# Fitting an antibody to a Shimia VOC family protein

A tryptophan on a strand is the lone aromatic residue at this site, among greasy side chains and acidic loops. The target is a VOC family protein from an unclassified Shimia, and the binder is an antibody Fv.

Target: MALAALTNIITLSISVSDRHASAAWFEEKLGFTLRYHLDDVGWSELNTKTDGVILGMGEQAEPKPGNCVPVFGVEDMEAARSALEAANVRFDGPTQEIPEMVKLATFYDPDNNAFMLAQDLSSQ

Starting binder: VH: EVQLVESGGSVVQPGRALRLSCAASGITFSKYFMYWVRQAPGKGLEWLGVILFSGSKAYYADSVKGRFTISRDNSKNTLYLQMNSLRIEDTAVYYCAKAEDNFFNLYALLDVWGQGTTVTVSS VL: QSVLTQPRSVSGSPGQSVTISCTGTSSVLGGDSYVSWYQQHPGKAPKFMIYDNYKRASGVPDRFSGSKSGNTASLIISGLQAEDEADYYCSSDIRFLVLVFGGGTQLTVL

In silico complex, binder last:
């Protein structure tokens, strides 16, 4: 029985130096398509060729290689986080929230690989 | 290498307006949230507000909301603070600061500060 | 008044350790909250010292450390040196990008 109730969407998140250039690169090389750009928070999403898999790009001045973090969707962040913490899953700090957009929380597996939970707060 | 330099501080009368500037160098300015913080003489630090990457959104402390406006010009690497209806209690050193913010790390960790510019409001 | 409470002053002798406390309500400092610490010498801008409760900013000496237990964060300075004489401020995000500072603590090295 799973402790956290995940949705059927996974976002593969990476950090890039130029989201618009990267979106064009992925379109040309892999056939991904733009979902949207959110320039005020430096975030973009692309549809991949795999149903249920999204590529998310966060803009950073100096991104480092190997920066991909899998992001699992949840409908109830508080419930999922509480269940995982009760089972001794380690989280990195408080749940972050961008109002009316998303809640985010980072957790680690036993080998310290980073993963995230995301709860969509948008009306869409 | 990263530098923030505030300017525009002066002595003004209550009720007047003043605009402060903060020039940034050594960074890709548009990729950072920018902050204003002030410090009244002999007092502690007071957060005033933050402006997001494109400048279309800003958030303010209750003490200045409605009187102060934060803006930015990313083509000039410059942050602004427009201060209207100045009061004696607005007398302070005004600092600009930047944080290492991105979509996944939205804590206000103010890692680089300017040297400050002094505003004195007196009748 | 700030929602983060610090002692007005602390003092210590060279080579000793001092602790500066920062206390808030459970809604501000409880649970998973993160605290940062800033140092300010007279006439200078604040300097970023500690983040995420215990991590040192780049270039900060190992003698500075931080911790948080319950609703109280602590900045610990071991091997106290004369140049550590300064004002120290804690800070936390009370919500998305809304920052609060403690009232500040004046450290005197005697």
């Amino acid at each position: 029985m799973a402790l956290a109730a995940l949705t059927n969407i996974i976002t593969l998140s990476i950090s890039v130096s130029d989201r618009h250039a990267s979106a064009a690169w992925f379109e040309e090389k892999l056939g991904f398509t733009l979902r949207y750009h959110l320039d005020d928070v430096g975030w973009s999403e692309l549809n991949t060729k795999t149903d249920g898999v999204i590529l998310g790009m966060g803009e950073q001045a100096e991104p480092k290689p190997g920066n991909c973090v899998p992001v699992f969707g949840v409908e109830d962040m508080e419930a999922a986080r509480s269940a995982l913490e009760a089972a001794n899953v380690r989280f990195d700090g408080p749940t972050q929230e961008i109002p009316e957009m998303v809640k985010l929380a980072t957790f680690y597996d036993p080998d310290n690989n980073a993963f995230m939970l995301a709860q969509d707060l948008s009306s869409q | 290498e990263v530098q923030l330099v505030e300017s525009g501080g002066s002595v003004v009368q209550p009720g007047r307006a003043l605009r402060l500037s903060c020039a940034a160098s050594g960074i890709t300015f548009s990729k950072y949230f920018m902050y204003w913080v002030r410090q009244a003489p002999g007092k502690g630090l007071e957060w005033l507000g933050v402006i997001l990457f494109s400048g279309s959104k800003a958030y303010y402390a209750d003490s200045v909301k409605g009187r102060f406006t934060i803006s930015r010009d990313n083509s000039k690497n410059t942050l602004y603070l427009q201060m209207n209806s100045l009061r004696i209690e607005d007398t302070a050193v005004y600092y600009c600061a930047k944080a290492e913010d991105n979509f996944f790390n939205l804590y206000a960790l103010l890692d680089v500060w300017g040297q400050g510019t002094t505003v004195t409001v007196s009748s | 008044q700030s929602v983060l409470t610090q002692p007005r002053s602390v003092s210590g002798s060279p080579g000793q350790s001092v602790t500066i406390s920062c206390t808030g309500t459970s809604s501000v400092l409880g649970g998973d909250s993160y605290v940062s610490w800033y140092q300010q010498h007279p006439g200078k801008a604040p300097k970023f010292m500690i983040y995420d409760n215990y991590k040192r900013a780049s270039g900060v000496p190992d003698r500075f450390s931080g911790s948080k237990s319950g609703n109280t964060a602590s900045l610990i300075i071991s091997g106290l040196q004369a140049e550590d004489e300064a004002d120290y401020y804690c800070s936390s995000d009370i919500r998305f990008l809304v920052l609060v500072f403690g009232g500040g603590t004046q450290l005197t090295v005697l």

All structures and binding outcomes here are predictions from a computer model, with nothing measured. Binder residues carry H: (heavy) or L: (light), and target residues have no prefix. Numbering runs sequentially along each chain. Each design is compared with the incumbent, the best so far.

## The Trp43 patch and its neighbors

H:Asn102 grazes Glu59 and Gln60, while H:Phe104 rests on Ser13, Trp43, Leu104 and Met116. Verdict on H:N102Y + H:F104E?

Result: Predicted neutral, so the incumbent stays. H:Tyr102 brushes Ile98, H:Glu104 and H:Asp101 hydrogen-bond to Gln60, and H:Phe103 shifts toward Gly58 and Glu59. Polar contacts may offset the lost hydrophobic packing.

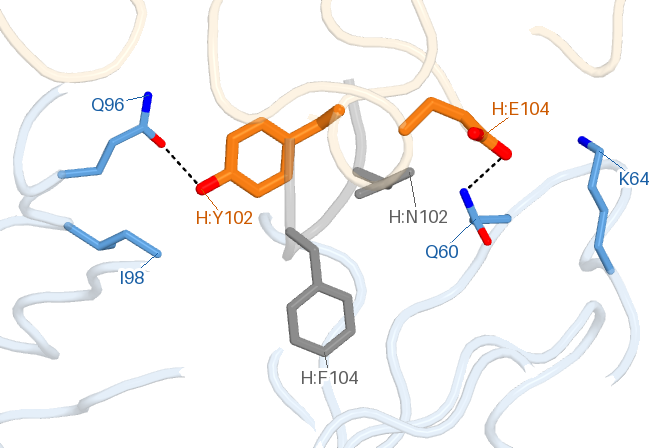
H:F104E + H:N102Y near Gln60 and Ile98, with old side chains gray, new ones orange and target residues blue. Throughout, dashed lines are the polar contacts of just the one model drawn; only those that persist from model to model count as bonds in the text.

H:Tyr32 leans on Ala61, and H:Gly55 skims Asp40. Gain, loss or no change from H:Y32E + H:G55D?

Result: A predicted loss. The model cannot place this binder reliably. Both swaps bring negative charge toward acidic loops, so repulsion is plausible.

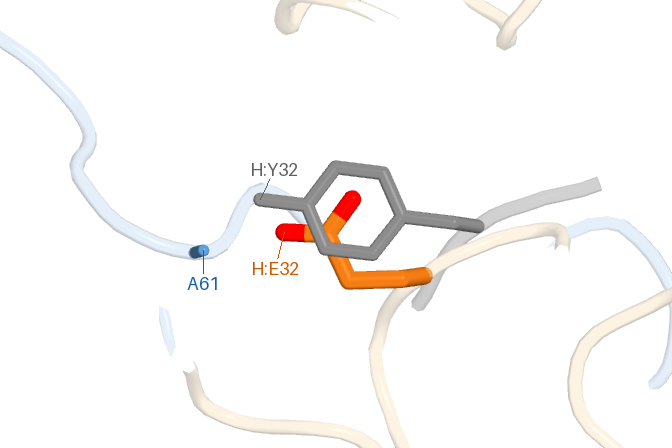
H:Y32E beside Ala61.

H:Phe103 covers Val41, Trp43, Ile98, Met101, Val102 and Leu104, next to H:Phe104. After H:F103I + H:F104L, how well does this binder bind?

Result: Less well than before, by prediction. H:Ile103 only grazes Ser13 and Gln60, H:Leu104 keeps just Trp43, and H:Ser54 loses its backbone bond to Asp40. Shrinking both residues together probably leaves the patch poorly covered.

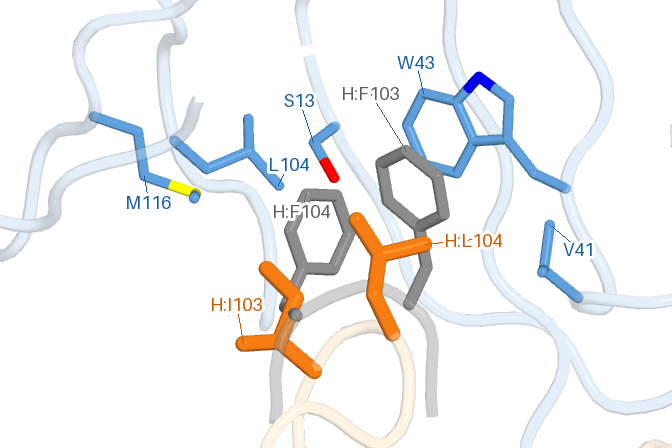
H:F103I + H:F104L with Val41, Trp43, Leu104 and Met116.

## Arg81 and the Pro94 loop

H:Leu106 touches Ile98. L:Asp32 forms a salt bridge with Arg81 and lies against Gly93 and Pro94, near Glu85. Is H:L106V + L:D32N a help, a hindrance or neither?

Result: A large predicted hindrance. No dependable pose emerges. Asparagine cannot keep the salt bridge, and valine may fall short of Ile98.

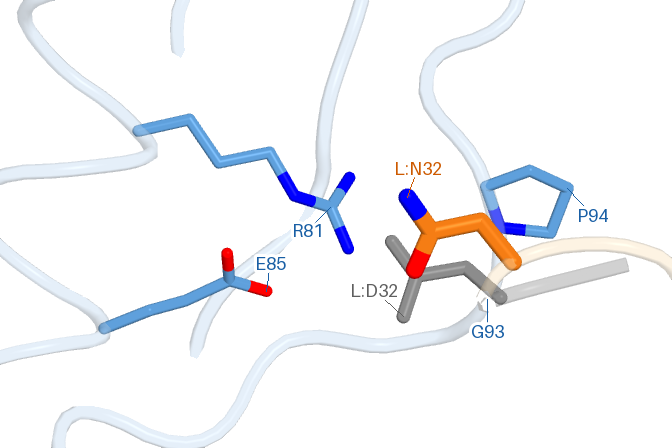
L:D32N with Arg81, Glu85, Gly93 and Pro94.

What would you expect from H:L106I + L:D32G, at those same Ile98 and Arg81 contacts?

Result: Expect much weaker binding. The pose is again uncertain. Both designs remove the acid and put a β-branched residue at H:106, so either change could be responsible.

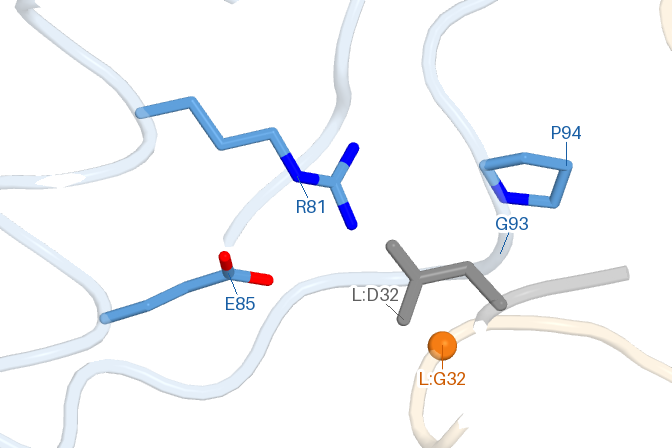
L:D32G with Arg81, Glu85, Gly93 and Pro94.

H:Tyr32 touches Ala61, H:Phe53 lies along Asp40 to Gly42, H:Phe103 covers the Trp43 patch, and H:Tyr107 meets Gln96 and bonds to Pro94's backbone. Is binding lower or higher after H:Y32F + H:F53Y + H:F103L + H:Y107V?

Result: Far lower, the model predicts. It settles on no clear arrangement. Valine cannot supply the tyrosine's hydrogen bond, but no swap can be singled out.

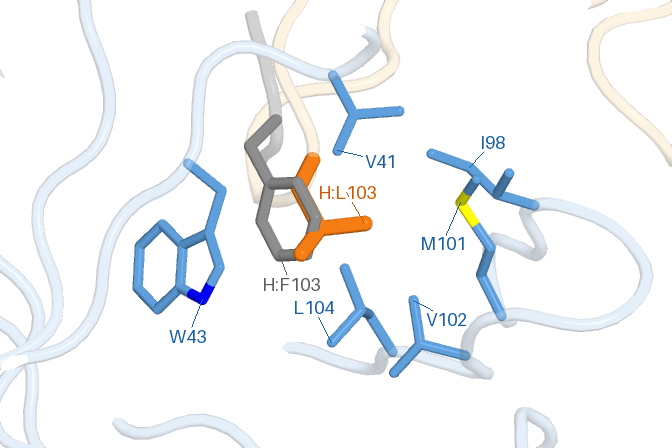
H:F103L with Val41, Trp43, Ile98 and Leu104.

## The Asp40 loop and the Ile98 strand

H:Phe53 rests on Asp40, Val41 and Gly42, while H:Ser54 hydrogen-bonds to Asp40 through backbone and side chain. Verdict on H:F53R + H:S54A?

Result: Predicted beneficial, and this becomes the incumbent. H:Arg53 keeps the packing and bonds to the backbones of Asp40 and Glu59. H:Ala54 packs on Asp39 and Asp40, retaining its backbone bond, and H:Gly55 adds its own to Asp40. A long, positive side chain likely suits these acidic surroundings, though the swaps share the credit.

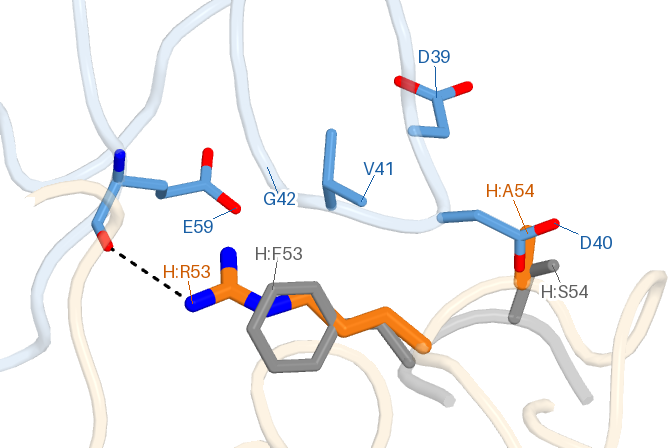
H:F53R + H:S54A with Asp39, Asp40, Gly42 and Glu59.

H:Leu52 and H:Ser56 contact Asp40, H:Tyr59 grazes Pro99, and H:Phe103 sits on the Trp43 patch. Gain, loss or no change from H:L52D + H:S56P + H:Y59G + H:F103A?

Result: A large predicted loss. The binder's placement is unresolved. Aspartate may repel Asp40, and proline lacks both the hydroxyl and the backbone NH that serine offers.

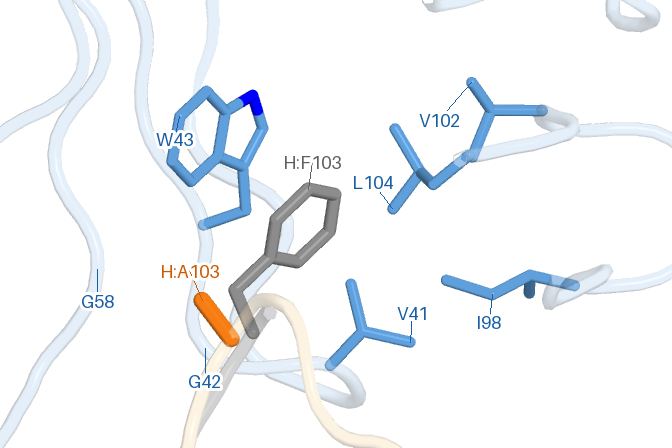
H:F103A with Val41, Trp43, Ile98 and Leu104.

H:Phe33 and H:Phe103 both touch Val41, H:Asn102 skims Gln60, and H:Asn105 skims Asp92 and Gln96. How well does the binder bind after H:F33T + H:N102G + H:F103R + H:N105G?

Result: Much less well, according to the model. There is no trustworthy pose to inspect. The glycines may loosen CDR-H3 just as Val41 loses its aromatic partners.

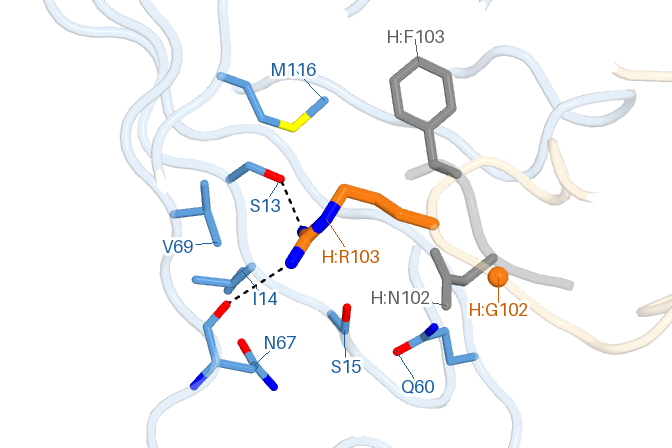
H:F103R + H:N102G with Ser13, Ser15, Gln60 and Met116.

H:Phe33 touches Val41, H:Leu106 meets Gln96 and Ile98, L:Tyr34 hydrogen-bonds to Asp92, and L:Phe96 covers Ile98 and Pro99. Does H:F33N + H:L106Y + L:Y34R + L:F96L help, hinder or neither?

Result: It is predicted to hinder badly. Docking becomes uncertain, perhaps because several well-fitted side chains change shape at once.

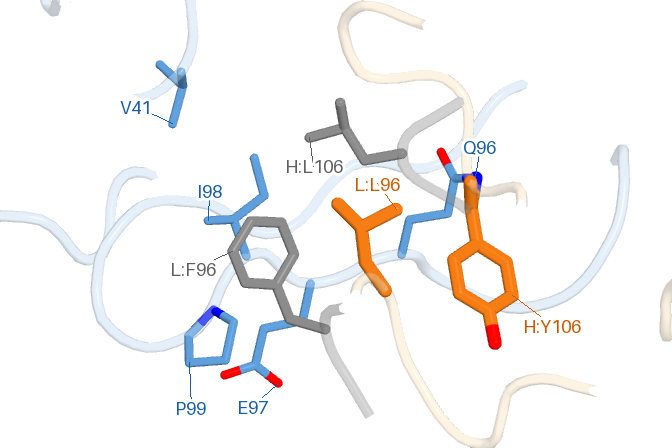
L:F96L + H:L106Y with Gln96, Ile98 and Pro99.

H:Lys31 bonds to Ser17's backbone and touches Glu59, and H:Ala54 meets Asp39 and Asp40. H:Tyr59 grazes Pro99, and L:Phe96 covers Ile98 and Pro99. What would you expect from H:K31H + H:A54K + H:Y59M + L:F96V?

Result: Expect far weaker binding. H:Lys54 keeps alanine's contacts, but H:His31 loses the Ser17 bond and H:Met59 finds no steady partner. L:Val96 moves to Gln96 and Glu97, and H:Tyr107 leaves Gln96. Weakening both edges of the site probably explains the drop.

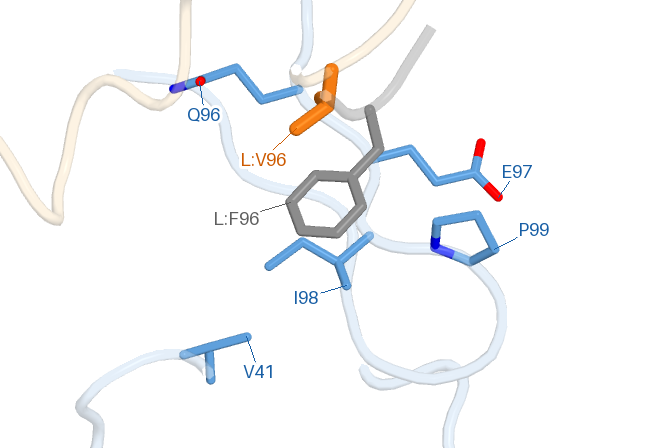
L:F96V with Gln96, Glu97, Ile98 and Pro99.

## Around Glu59 and Met101

H:Ser30 and L:Asp93 have no steady partners, H:Lys57 grazes Asp40, and H:Phe103 covers the Trp43 patch. Does binding fall or rise with H:S30R + H:K57M + H:F103P + L:D93Q?

Result: It is predicted to rise, giving a new incumbent. H:Arg30 forms a salt bridge with Glu59, and H:Pro103 packs on Gly58 and Gln60. H:Met57 still only grazes Asp40, and L:Gln93 stays free. The salt bridge and a stiffer loop may both help. Phenylalanine at H:103 is evidently dispensable in this combination.

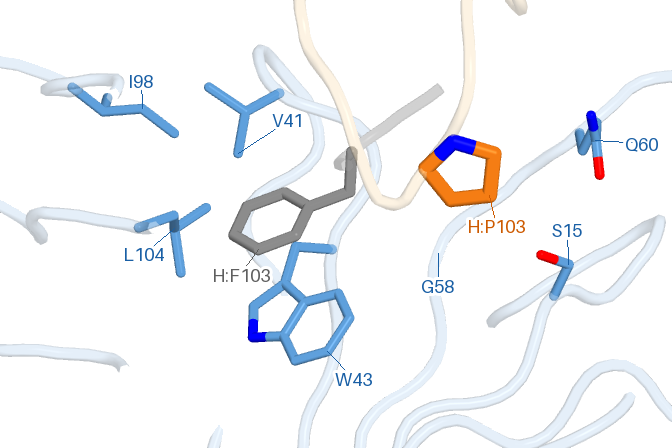
H:F103P with Trp43, Gly58, Gln60 and Ile98.

H:Tyr32 now only brushes Ala61, and H:Ala58 has no lasting contact. Verdict on H:Y32F + H:A58K?

Result: Computed as beneficial, and both swaps carry forward. H:Phe32 settles on Ala61, H:Met57 reaches Met101, and H:Asp101 bonds to Glu62's backbone. H:Lys58 has no steady partner, so its role is unclear. Snugger packing may underlie the gain.

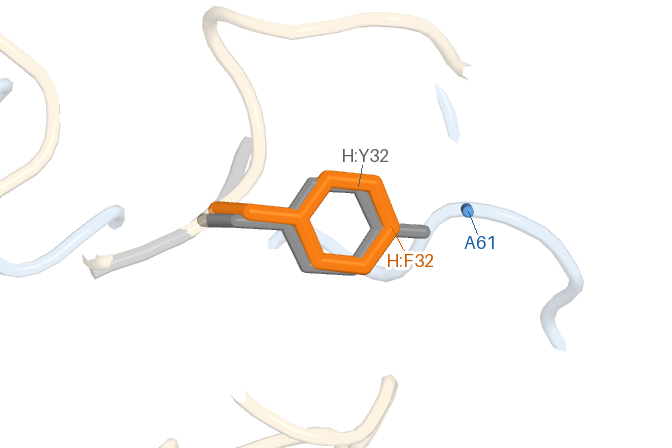
H:Y32F beside Ala61.

H:Ser56 and H:Met57 both hydrogen-bond to Asp40, and the methionine also touches Val41 and Met101. Gain, loss or no change from H:S56K + H:M57R?

Result: No predicted change, so the incumbent stays. Both backbone bonds to Asp40 survive. H:Lys56 trades the hydroxyl's bond for packing, while H:Arg57 gives up Val41 and bonds to Pro99's backbone. The exchanges appear to cancel.

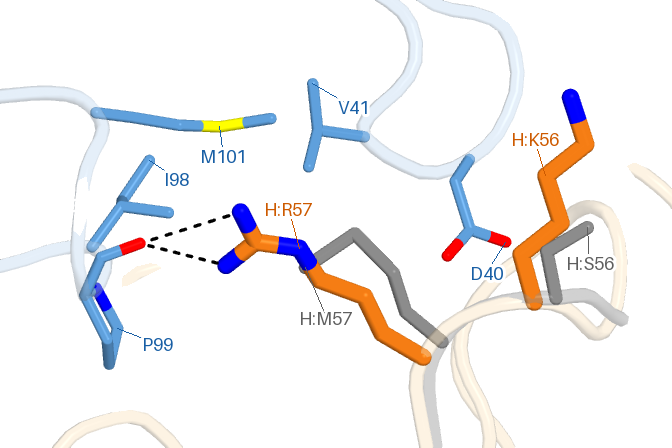
H:M57R + H:S56K with Asp40, Val41, Pro99 and Met101.

## What this target wants

The best design carries H:S30R + H:Y32F + H:F53R + H:S54A + H:K57M + H:A58K + H:F103P + L:D93Q. It is predicted to bind far better than the start, with a confidently modelled interface.

Final binder: VH: EVQLVESGGSVVQPGRALRLSCAASGITFRKFFMYWVRQAPGKGLEWLGVILRAGSMKYYADSVKGRFTISRDNSKNTLYLQMNSLRIEDTAVYYCAKAEDNPFNLYALLDVWGQGTTVTVSS VL: QSVLTQPRSVSGSPGQSVTISCTGTSSVLGGDSYVSWYQQHPGKAPKFMIYDNYKRASGVPDRFSGSKSGNTASLIISGLQAEDEADYYCSSQIRFLVLVFGGGTQLTVL

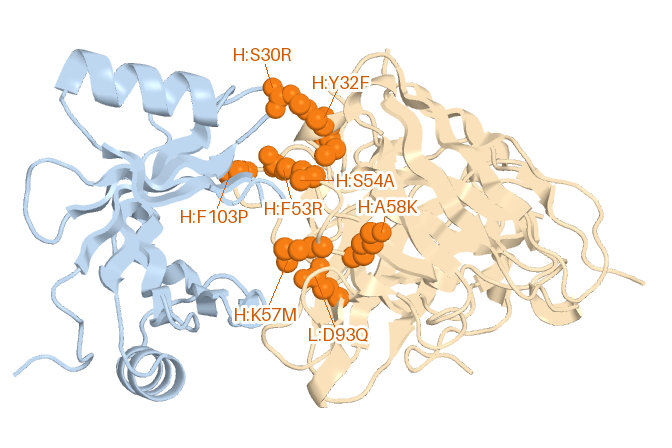
The final complex, with the target pale blue, the binder pale orange and changed side chains as orange spheres.

The predictions favor basic residues at H:30, H:31 and H:53 around Glu59, and a run of backbone hydrogen bonds from H:53 through H:57 to Asp40. They favor hydrophobic cover, with phenylalanines at H:32 on Ala61, H:33 on Val41 and L:96 on Ile98 and Pro99, plus H:Leu106 on Ile98. H:Phe104 packs on Trp43, though glutamate is tolerated there alongside H:Tyr102, and H:103 can be proline. On the light chain, the favored designs keep L:Asp32 for Arg81 and L:Tyr34 for Asp92.

The predictions disfavor new acids beside Asp40 or Ala61, proline at H:56, and shrinking several packing residues together. Every design combines swaps, so each single-position preference remains an inference.